Nanobody design against a DUF4442 domain-containing protein

A tryptophan on one strand of the target offered the nanobody a broad aromatic surface, with a helix, a loop and another strand completing the site. The target was a DUF4442 domain-containing protein from a Gemmatimonadota bacterium, possibly just one domain of it. Every structure and every shift in binding came from computation, not from experiment.

Target sequence: MIPYTGTIRPLVLDWTAGSARVALADRRRVRNHLRSIHAVALTNLGEFASGLALVGGLGPGTQSIVTRLETRYHHKARGRLVAAGSAPVDPVDEECERLARAVIHDEEGRLVAEVVATWRLRPRPEAPA

Starting nanobody: QVQLQESGGGLVQAGGSLRLSCAASGRISSTFLMGWFRQAPGKEREFVAAISWRGGITNYADSVKGRFTISRDNAKNTVYLQMNSLKPEDTAVYYCAAVDMSSPGLYTIYWGQGTQVTVSS

The two are predicted to dock like this:
Amino acid sequence: MIPYTGTIRPLVLDWTAGSARVALADRRRVRNHLRSIHAVALTNLGEFASGLALVGGLGPGTQSIVTRLETRYHHKARGRLVAAGSAPVDPVDEECERLARAVIHDEEGRLVAEVVATWRLRPRPEAPA
Amino acid sequence: QVQLQESGGGLVQAGGSLRLSCAASGRISSTFLMGWFRQAPGKEREFVAAISWRGGITNYADSVKGRFTISRDNAKNTVYLQMNSLKPEDTAVYYCAAVDMSSPGLYTIYWGQGTQVTVSS
Repeated sequence: MIPYTGTIRPLVLDWTAGSARVALADRRRVRNHLRSIHAVALTNLGEFASGLALVGGLGPGTQSIVTRLETRYHHKARGRLVAAGSAPVDPVDEECERLARAVIHDEEGRLVAEVVATWRLRPRPEAPA
Repeated sequence: QVQLQESGGGLVQAGGSLRLSCAASGRISSTFLMGWFRQAPGKEREFVAAISWRGGITNYADSVKGRFTISRDNAKNTVYLQMNSLKPEDTAVYYCAAVDMSSPGLYTIYWGQGTQVTVSS
């Protein structure tokens, strides 16, 4: 299991419907022998940022299940990272899939990674008419 | 299911203080992210503050940092927002939110009904 609080300690900088910005400090626990942040930590950060962006626009009780995570690594990760998550905000009336994205930059503005998450959405059943 | 009920809103003069409460029904685990959002008339809902259920990690929007404090009382199943040095621009409906992330890859959000905060000059 990879719980976000046990592996990474993300800081939510901003969160609205369809958008979230999340920071990850360059902690020694997430570094590898090359003194950079592990690839798994980047994917977890992207999942978290894209998930917050998505659920921030959903009605109460809507379940969001990630079914696919795709990460492109562009640059060795160093220093403080910020993930910018984005997701569609269209109403969810029935079970569907949506793509949410996160782009991760380091403190020098370099693009470190891009994460695309596929989320299956299951809205809460409507109250009885 | 988790139900959230906010209280503590009201009318206060600029520079004053209010404490919002969010009582949760049902069990809240350490993997829940709890938070406060606000929505002013004609504006999008915006993030205010978030706290992990265990209370070890807090996060704030820049606009409220230093003035607002989020906290939780696990025994009472309640999250608080202490709002100090209030400004007219803090006027909004404040919503409590909870994100259940107990199962890997499964996120479920719950929203409260909202409580009005009005800050007069």

Numbering ran sequentially along each chain, without an antibody scheme. That tryptophan, the target's W15, initially met the binder's framework residues F37 and F47, and V99 of CDR3. In CDR2, N59 hydrogen-bonded to the backbone of target V12. Further along CDR3, G105, Y107 and I109 made backbone hydrogen bonds with target V66, S64 and G61, respectively. Each candidate carried substitutions in the binder and was compared with the best design so far.

1. G105L, Y107F and T108I, all in CDR3, gave a poorer predicted binder. L105 kept its backbone bond to target V66 and added packing there, F107 retained the tyrosine's contacts, and I108 reached target Q63. Only the binder's Y110 lost a contact, with target G61, so the contacts hardly explained the decline. The starting design stayed.

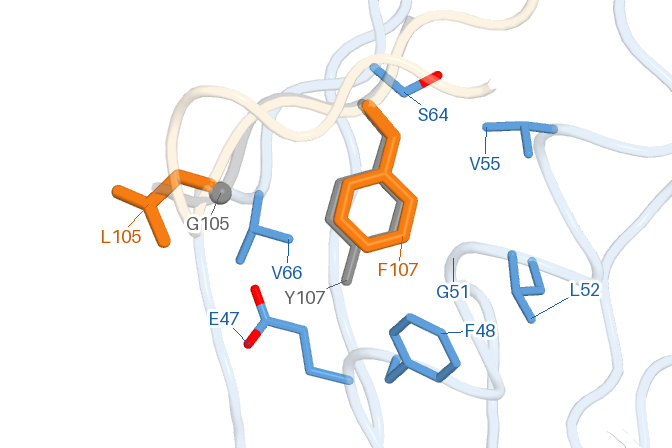
Y107F and G105L near target F48, S64 and V66, with old side chains in gray, new ones in orange and target residues in blue. Throughout, dashed lines are the polar contacts of just the one model drawn; only those that persist from model to model count as bonds in the text.

2. With N59K in CDR2 and L106A and I109L in CDR3, predicted binding was greatly reduced. K59 touched target L13 but gave up L11 and V12, including the hydrogen bond. The small A106 no longer reached target Q63, and L109 lost target L58 and the backbone bond to G61. Two separate parts of the interface had apparently loosened, and the candidate was dropped.

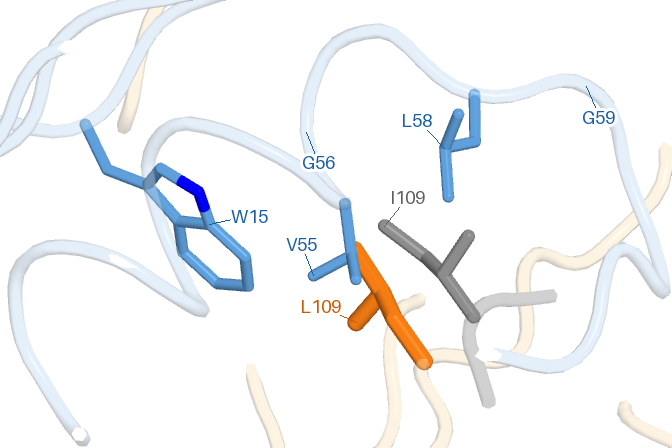
I109L beside target V55, G56 and L58.

3. I57G in CDR2, with I109P and Y110W in CDR3, was predicted to stabilize the complex. Glycine removed a side chain that had only grazed the target. P109 left target L58 but kept V55 and the backbone bond to G61, while the larger W110 spread over target P60, G61 and R124. The binder's Y107 gained a hydrogen bond to target E47, although it left V55, and binder F47 lost its backbone bond to W15. A stiffer loop and a wider ring may have helped, but neither was tested alone. All three substitutions were carried forward.

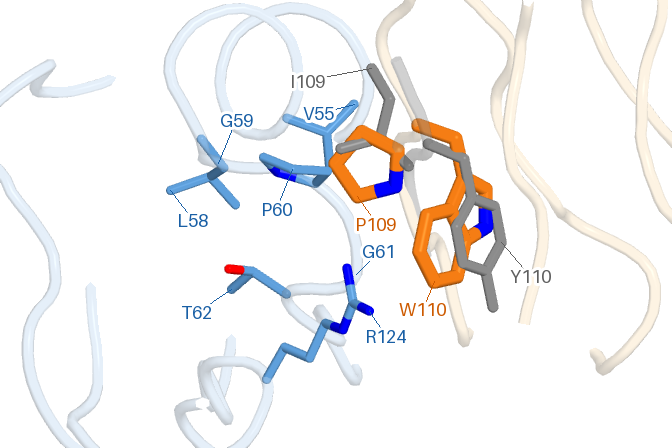
I109P and Y110W with target V55, P60, G61 and R124.

4. T108I alone, in CDR3, was computed to be favorable. Threonine and isoleucine both rested against target G61 and Q63, so no new partner accounted for the gain. Isoleucine keeps threonine's branched shape but replaces its hydroxyl with hydrocarbon, which perhaps covered this patch better. The substitution was kept, and it suggested that the first candidate's trouble had lain in its other changes or their combination.

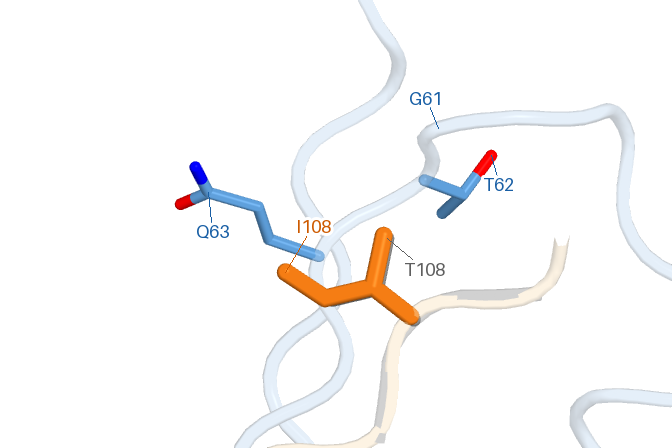
T108I next to target G61, T62 and Q63.

5. N59L in CDR2 made a much poorer predicted binder. The asparagine had lain against target L11 and V12, whereas leucine lay against V12 and L13. The two side chains are similar in size, but leucine cannot hydrogen-bond to a strand's backbone. Asparagine had done so in the starting model, though not steadily in the best design so far, so lost polarity was only a tentative explanation. N59 stayed.

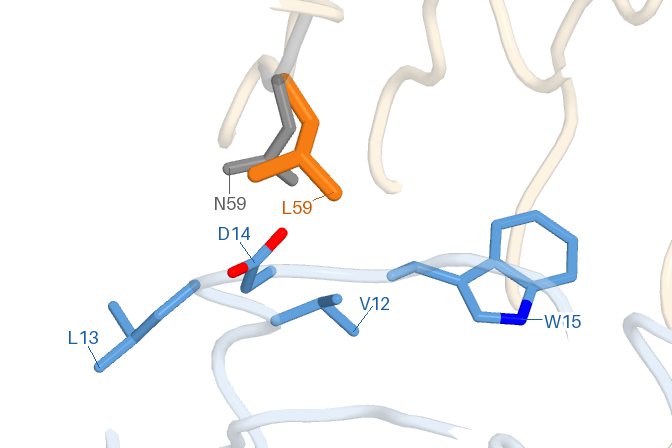
N59L beside target V12 and L13, with the old binder laid onto the new pose.

6. F32S in CDR1 left predicted binding essentially unchanged. Neither the ring nor the small hydroxyl side chain had a lasting contact with the target in this design. The phenylalanine was retained.

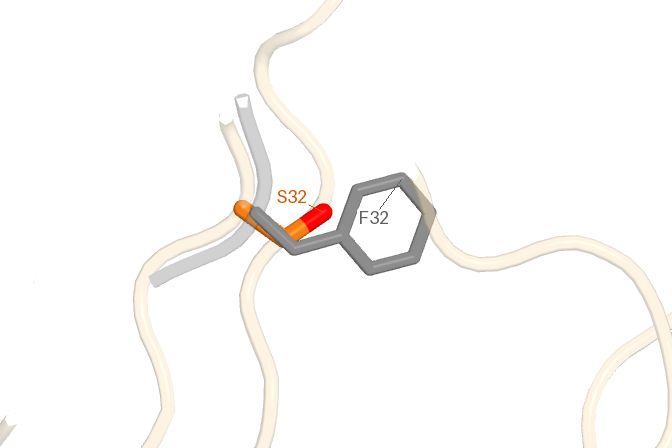
F32S, with no target residue close enough to be drawn.

7. Y107R in CDR3 was predicted to destabilize the complex severely. Tyrosine had hydrogen-bonded to target E47 while packing against F48, G51 and W119. Arginine formed a salt bridge with E47, touched V55 and W119, and kept the backbone bonds to S64, but it left F48 and G51. The binder's L106 also lost target Q63. A charge pair seemed a poor exchange for a flat ring against the helix, and tyrosine stayed.

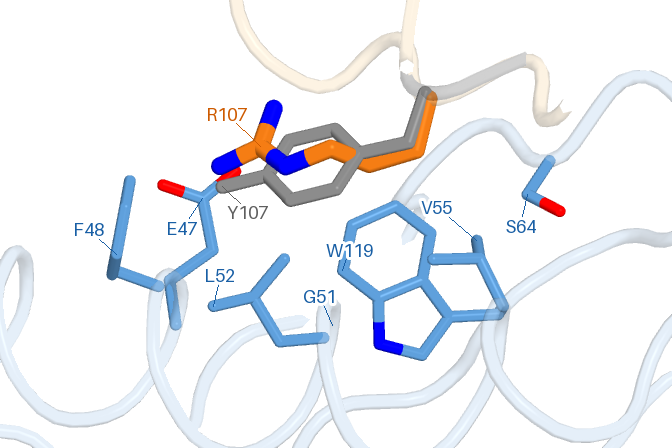
Y107R among target E47, F48, G51 and W119.

8. After S29D in CDR1, predicted binding was about the same. Serine had made no steady contact with the target, and the added negative charge found no partner either. It was not adopted.

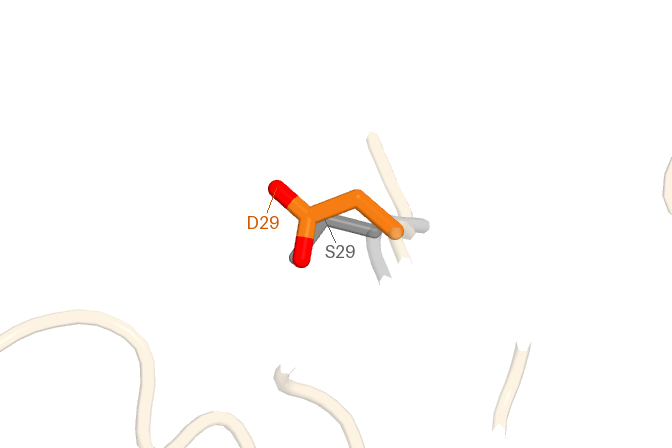
S29D, with no target residue near enough to show.

9. L33V in CDR1, with M101L and W110M in CDR3, was computed to be highly unfavorable. The shorter V33 traded target L52 for V12, L101 merely brushed target F48, and M110 held none of the tryptophan's contacts with target P60, G61 and R124. The binder shifted, and its Y107 lost the hydrogen bond to target E47. Thinner nonpolar packing at several places probably contributed, and the candidate was discarded.

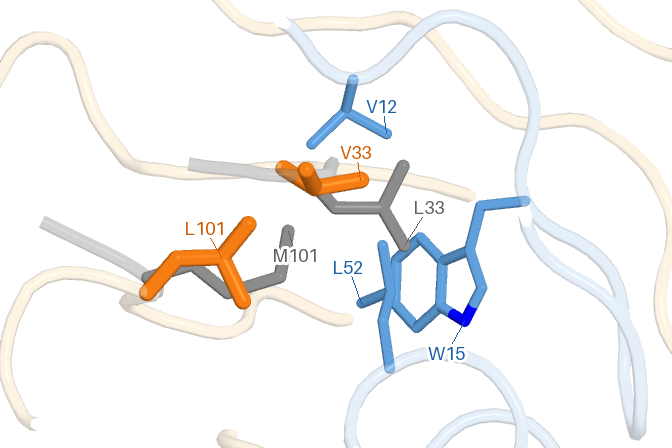
L33V and M101L with target V12, W15 and L52, the old binder laid onto the new pose.

10. L106T, Y107T and I108S in CDR3 sharply reduced predicted binding. The original side chains had covered target Q63, I65 and G61, along with the pocket formed by F48, G51 and W119. Both threonines made only glancing contact, and although S108 hydrogen-bonded to the backbone of target S64, the backbone bonds from binder positions 105 and 107 disappeared as the pose moved. Small polar residues seemed unable to hold this stretch along the target strand. None was kept.

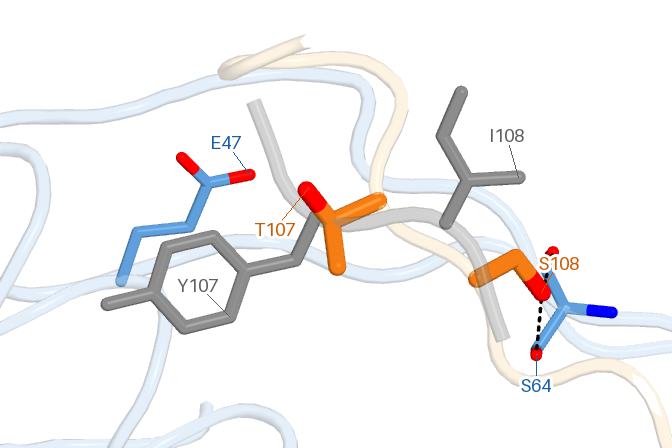
Y107T and I108S near target E47 and S64, with the old binder laid onto the new pose.

11. S103A in CDR3 was computed to be roughly neutral. Neither residue engaged the target steadily, so removing the hydroxyl cost no contact. The best design so far remained in place.

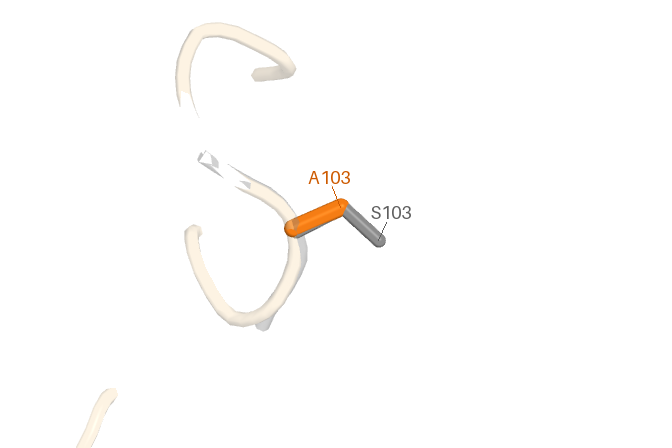
S103A, with no target residue within drawing distance.

12. T31I in CDR1, S52M in CDR2 and S103A in CDR3 together improved predicted binding. Positions 31 and 103 stayed clear of the target, but the long M52 reached target P10, which serine had not. The binder's F32 and L33 also settled against target F48, and Y107 added packing on E47, while binder V99 left target V55. Methionine was a plausible contributor, but an indirect effect of I31 could not be excluded. All three were carried forward.

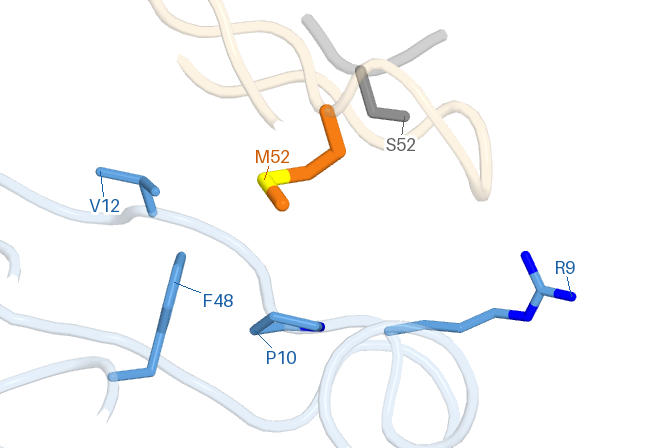
S52M with target R9, P10, V12 and F48.

13. N59Y in CDR2, with L106M and I108Q in CDR3, yielded a far poorer predicted binder. N59 had been hydrogen-bonded to the backbone of target V12, whereas the bulky tyrosine lay over L13 and D14 without that bond. M106 lost target Q63, and Q108 exchanged packing on target G61 for a hydrogen bond to its backbone. The binder's L33 also left target F48 and L52. The new polar bond apparently could not offset these losses, and the candidate was set aside.

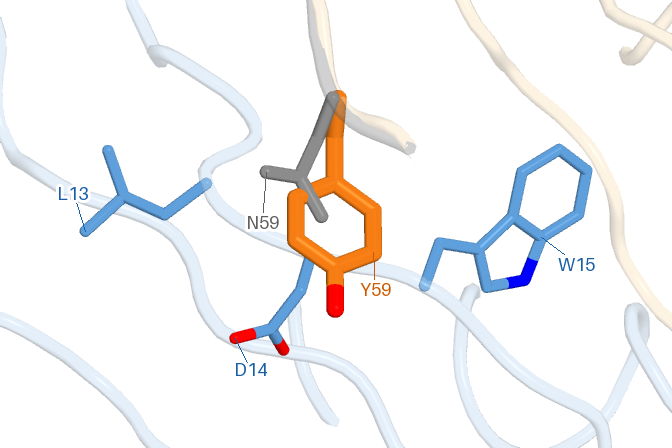
N59Y beside target L13, D14 and W15, with the old binder laid onto the new pose.

14. F32L in CDR1, with P104A and P109S in CDR3, was predicted to destabilize the complex considerably. F32 by now packed against target T5 and F48, and leucine only skimmed F48. A104 lost the proline's faint contacts with target I2 and I65. S109 kept its predecessor's contacts and added a hydrogen bond to the backbone of target V55, yet binder M101 and Y107 lost target F48 and G51, respectively. Removing two prolines may have relaxed the loop, although the lost ring could also have mattered. Nothing was carried forward.

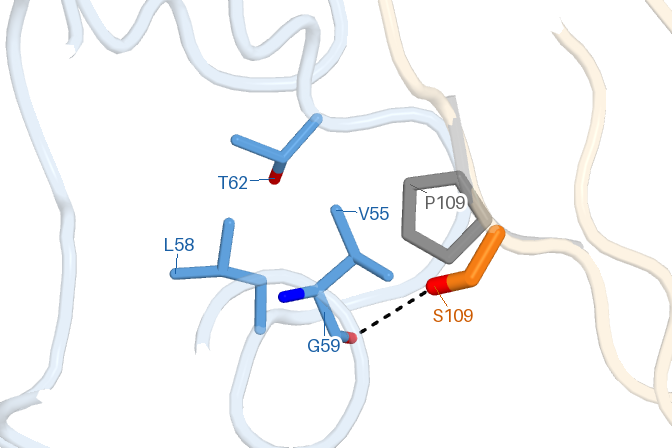
P109S near target V55, L58 and T62.

15. With L33V in CDR1, G55N in CDR2 and P109T in CDR3, predicted binding fell steeply. L33 had spanned target W15, F48 and L52, whereas valine scarcely reached L52. The binder's N55 only brushed target R9. T109 preserved the proline's contacts, but neighboring W110 and W111 lost target P60 and G56, respectively. As in candidate 9, valine seemed too short at position 33, though it was never tested alone. The candidate was dropped.

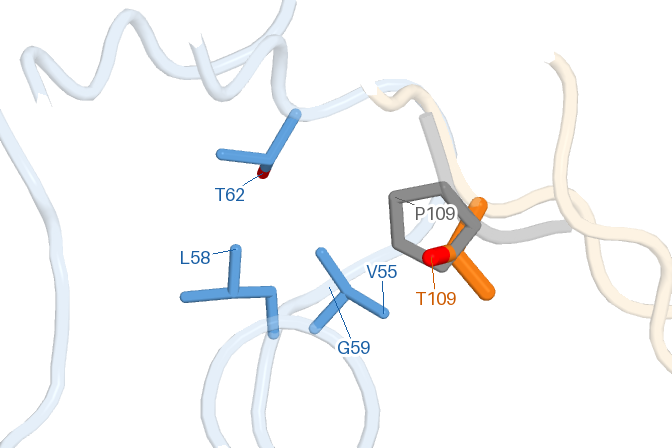
P109T near target V55, L58 and G59.

16. N59D in CDR2, with Y107V and P109F in CDR3, was computed to be strongly unfavorable. Aspartate, lacking asparagine's amide donor, lost the hydrogen bond to target V12. V107 lost target F48 and G51 and the hydrogen bonds to E47 and S64. In a shifted pose, F109 reached target G51 and W119, part of the tyrosine's former pocket, but gave up the backbone bond to G61. A ring supplied from another position did not appear to compensate, and these substitutions were not kept.

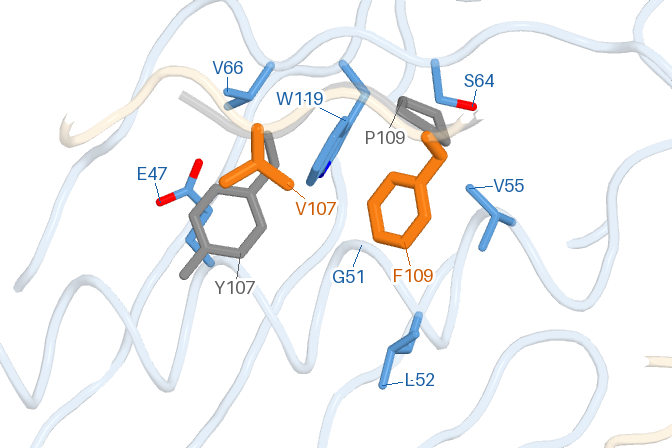
Y107V and P109F among target E47, G51, V55 and W119, with the old binder laid onto the new pose.

Candidate 12 was the best overall, carrying T31I, S52M, I57G, S103A, T108I, I109P and Y110W. It was a far better predicted binder than the start, with a confidently modelled interface.

Final nanobody: QVQLQESGGGLVQAGGSLRLSCAASGRISSIFLMGWFRQAPGKEREFVAAIMWRGGGTNYADSVKGRFTISRDNAKNTVYLQMNSLKPEDTAVYYCAAVDMSAPGLYIPWWGQGTQVTVSS

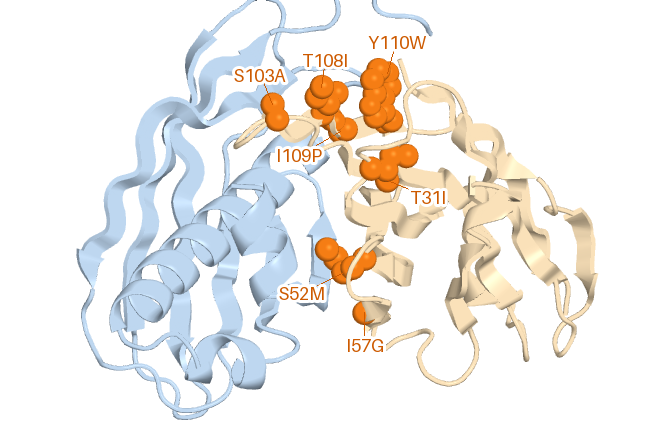
The final complex, with the target in pale blue, the binder in pale orange and side chains that differ from the start as orange spheres.

The predictions favored a CDR3 hydrogen-bonded through its backbone to target V66, S64 and G61. At binder position 107 they favored tyrosine, with its ring against target F48, G51 and W119 and a hydrogen bond to E47. Around it they preferred leucine at 106, isoleucine at 108, proline at 109 and tryptophan at 110, although only the isoleucine's benefit was isolated.

Elsewhere they favored asparagine at binder position 59, beside the backbone of target V12, and nonpolar side chains with enough reach: F32, L33 and M101 on target F48, M52 on target P10, and L33, F37, F47 and V99 around target W15. Single substitutions at the noncontacting positions 29 and 103 made little difference. The changes to avoid, by these predictions, were replacing N59, trading the ring at 107 for a charge or a small side chain, and shortening the nonpolar residues at the interface. An added salt bridge or hydrogen bond did not rescue candidates that had surrendered such packing.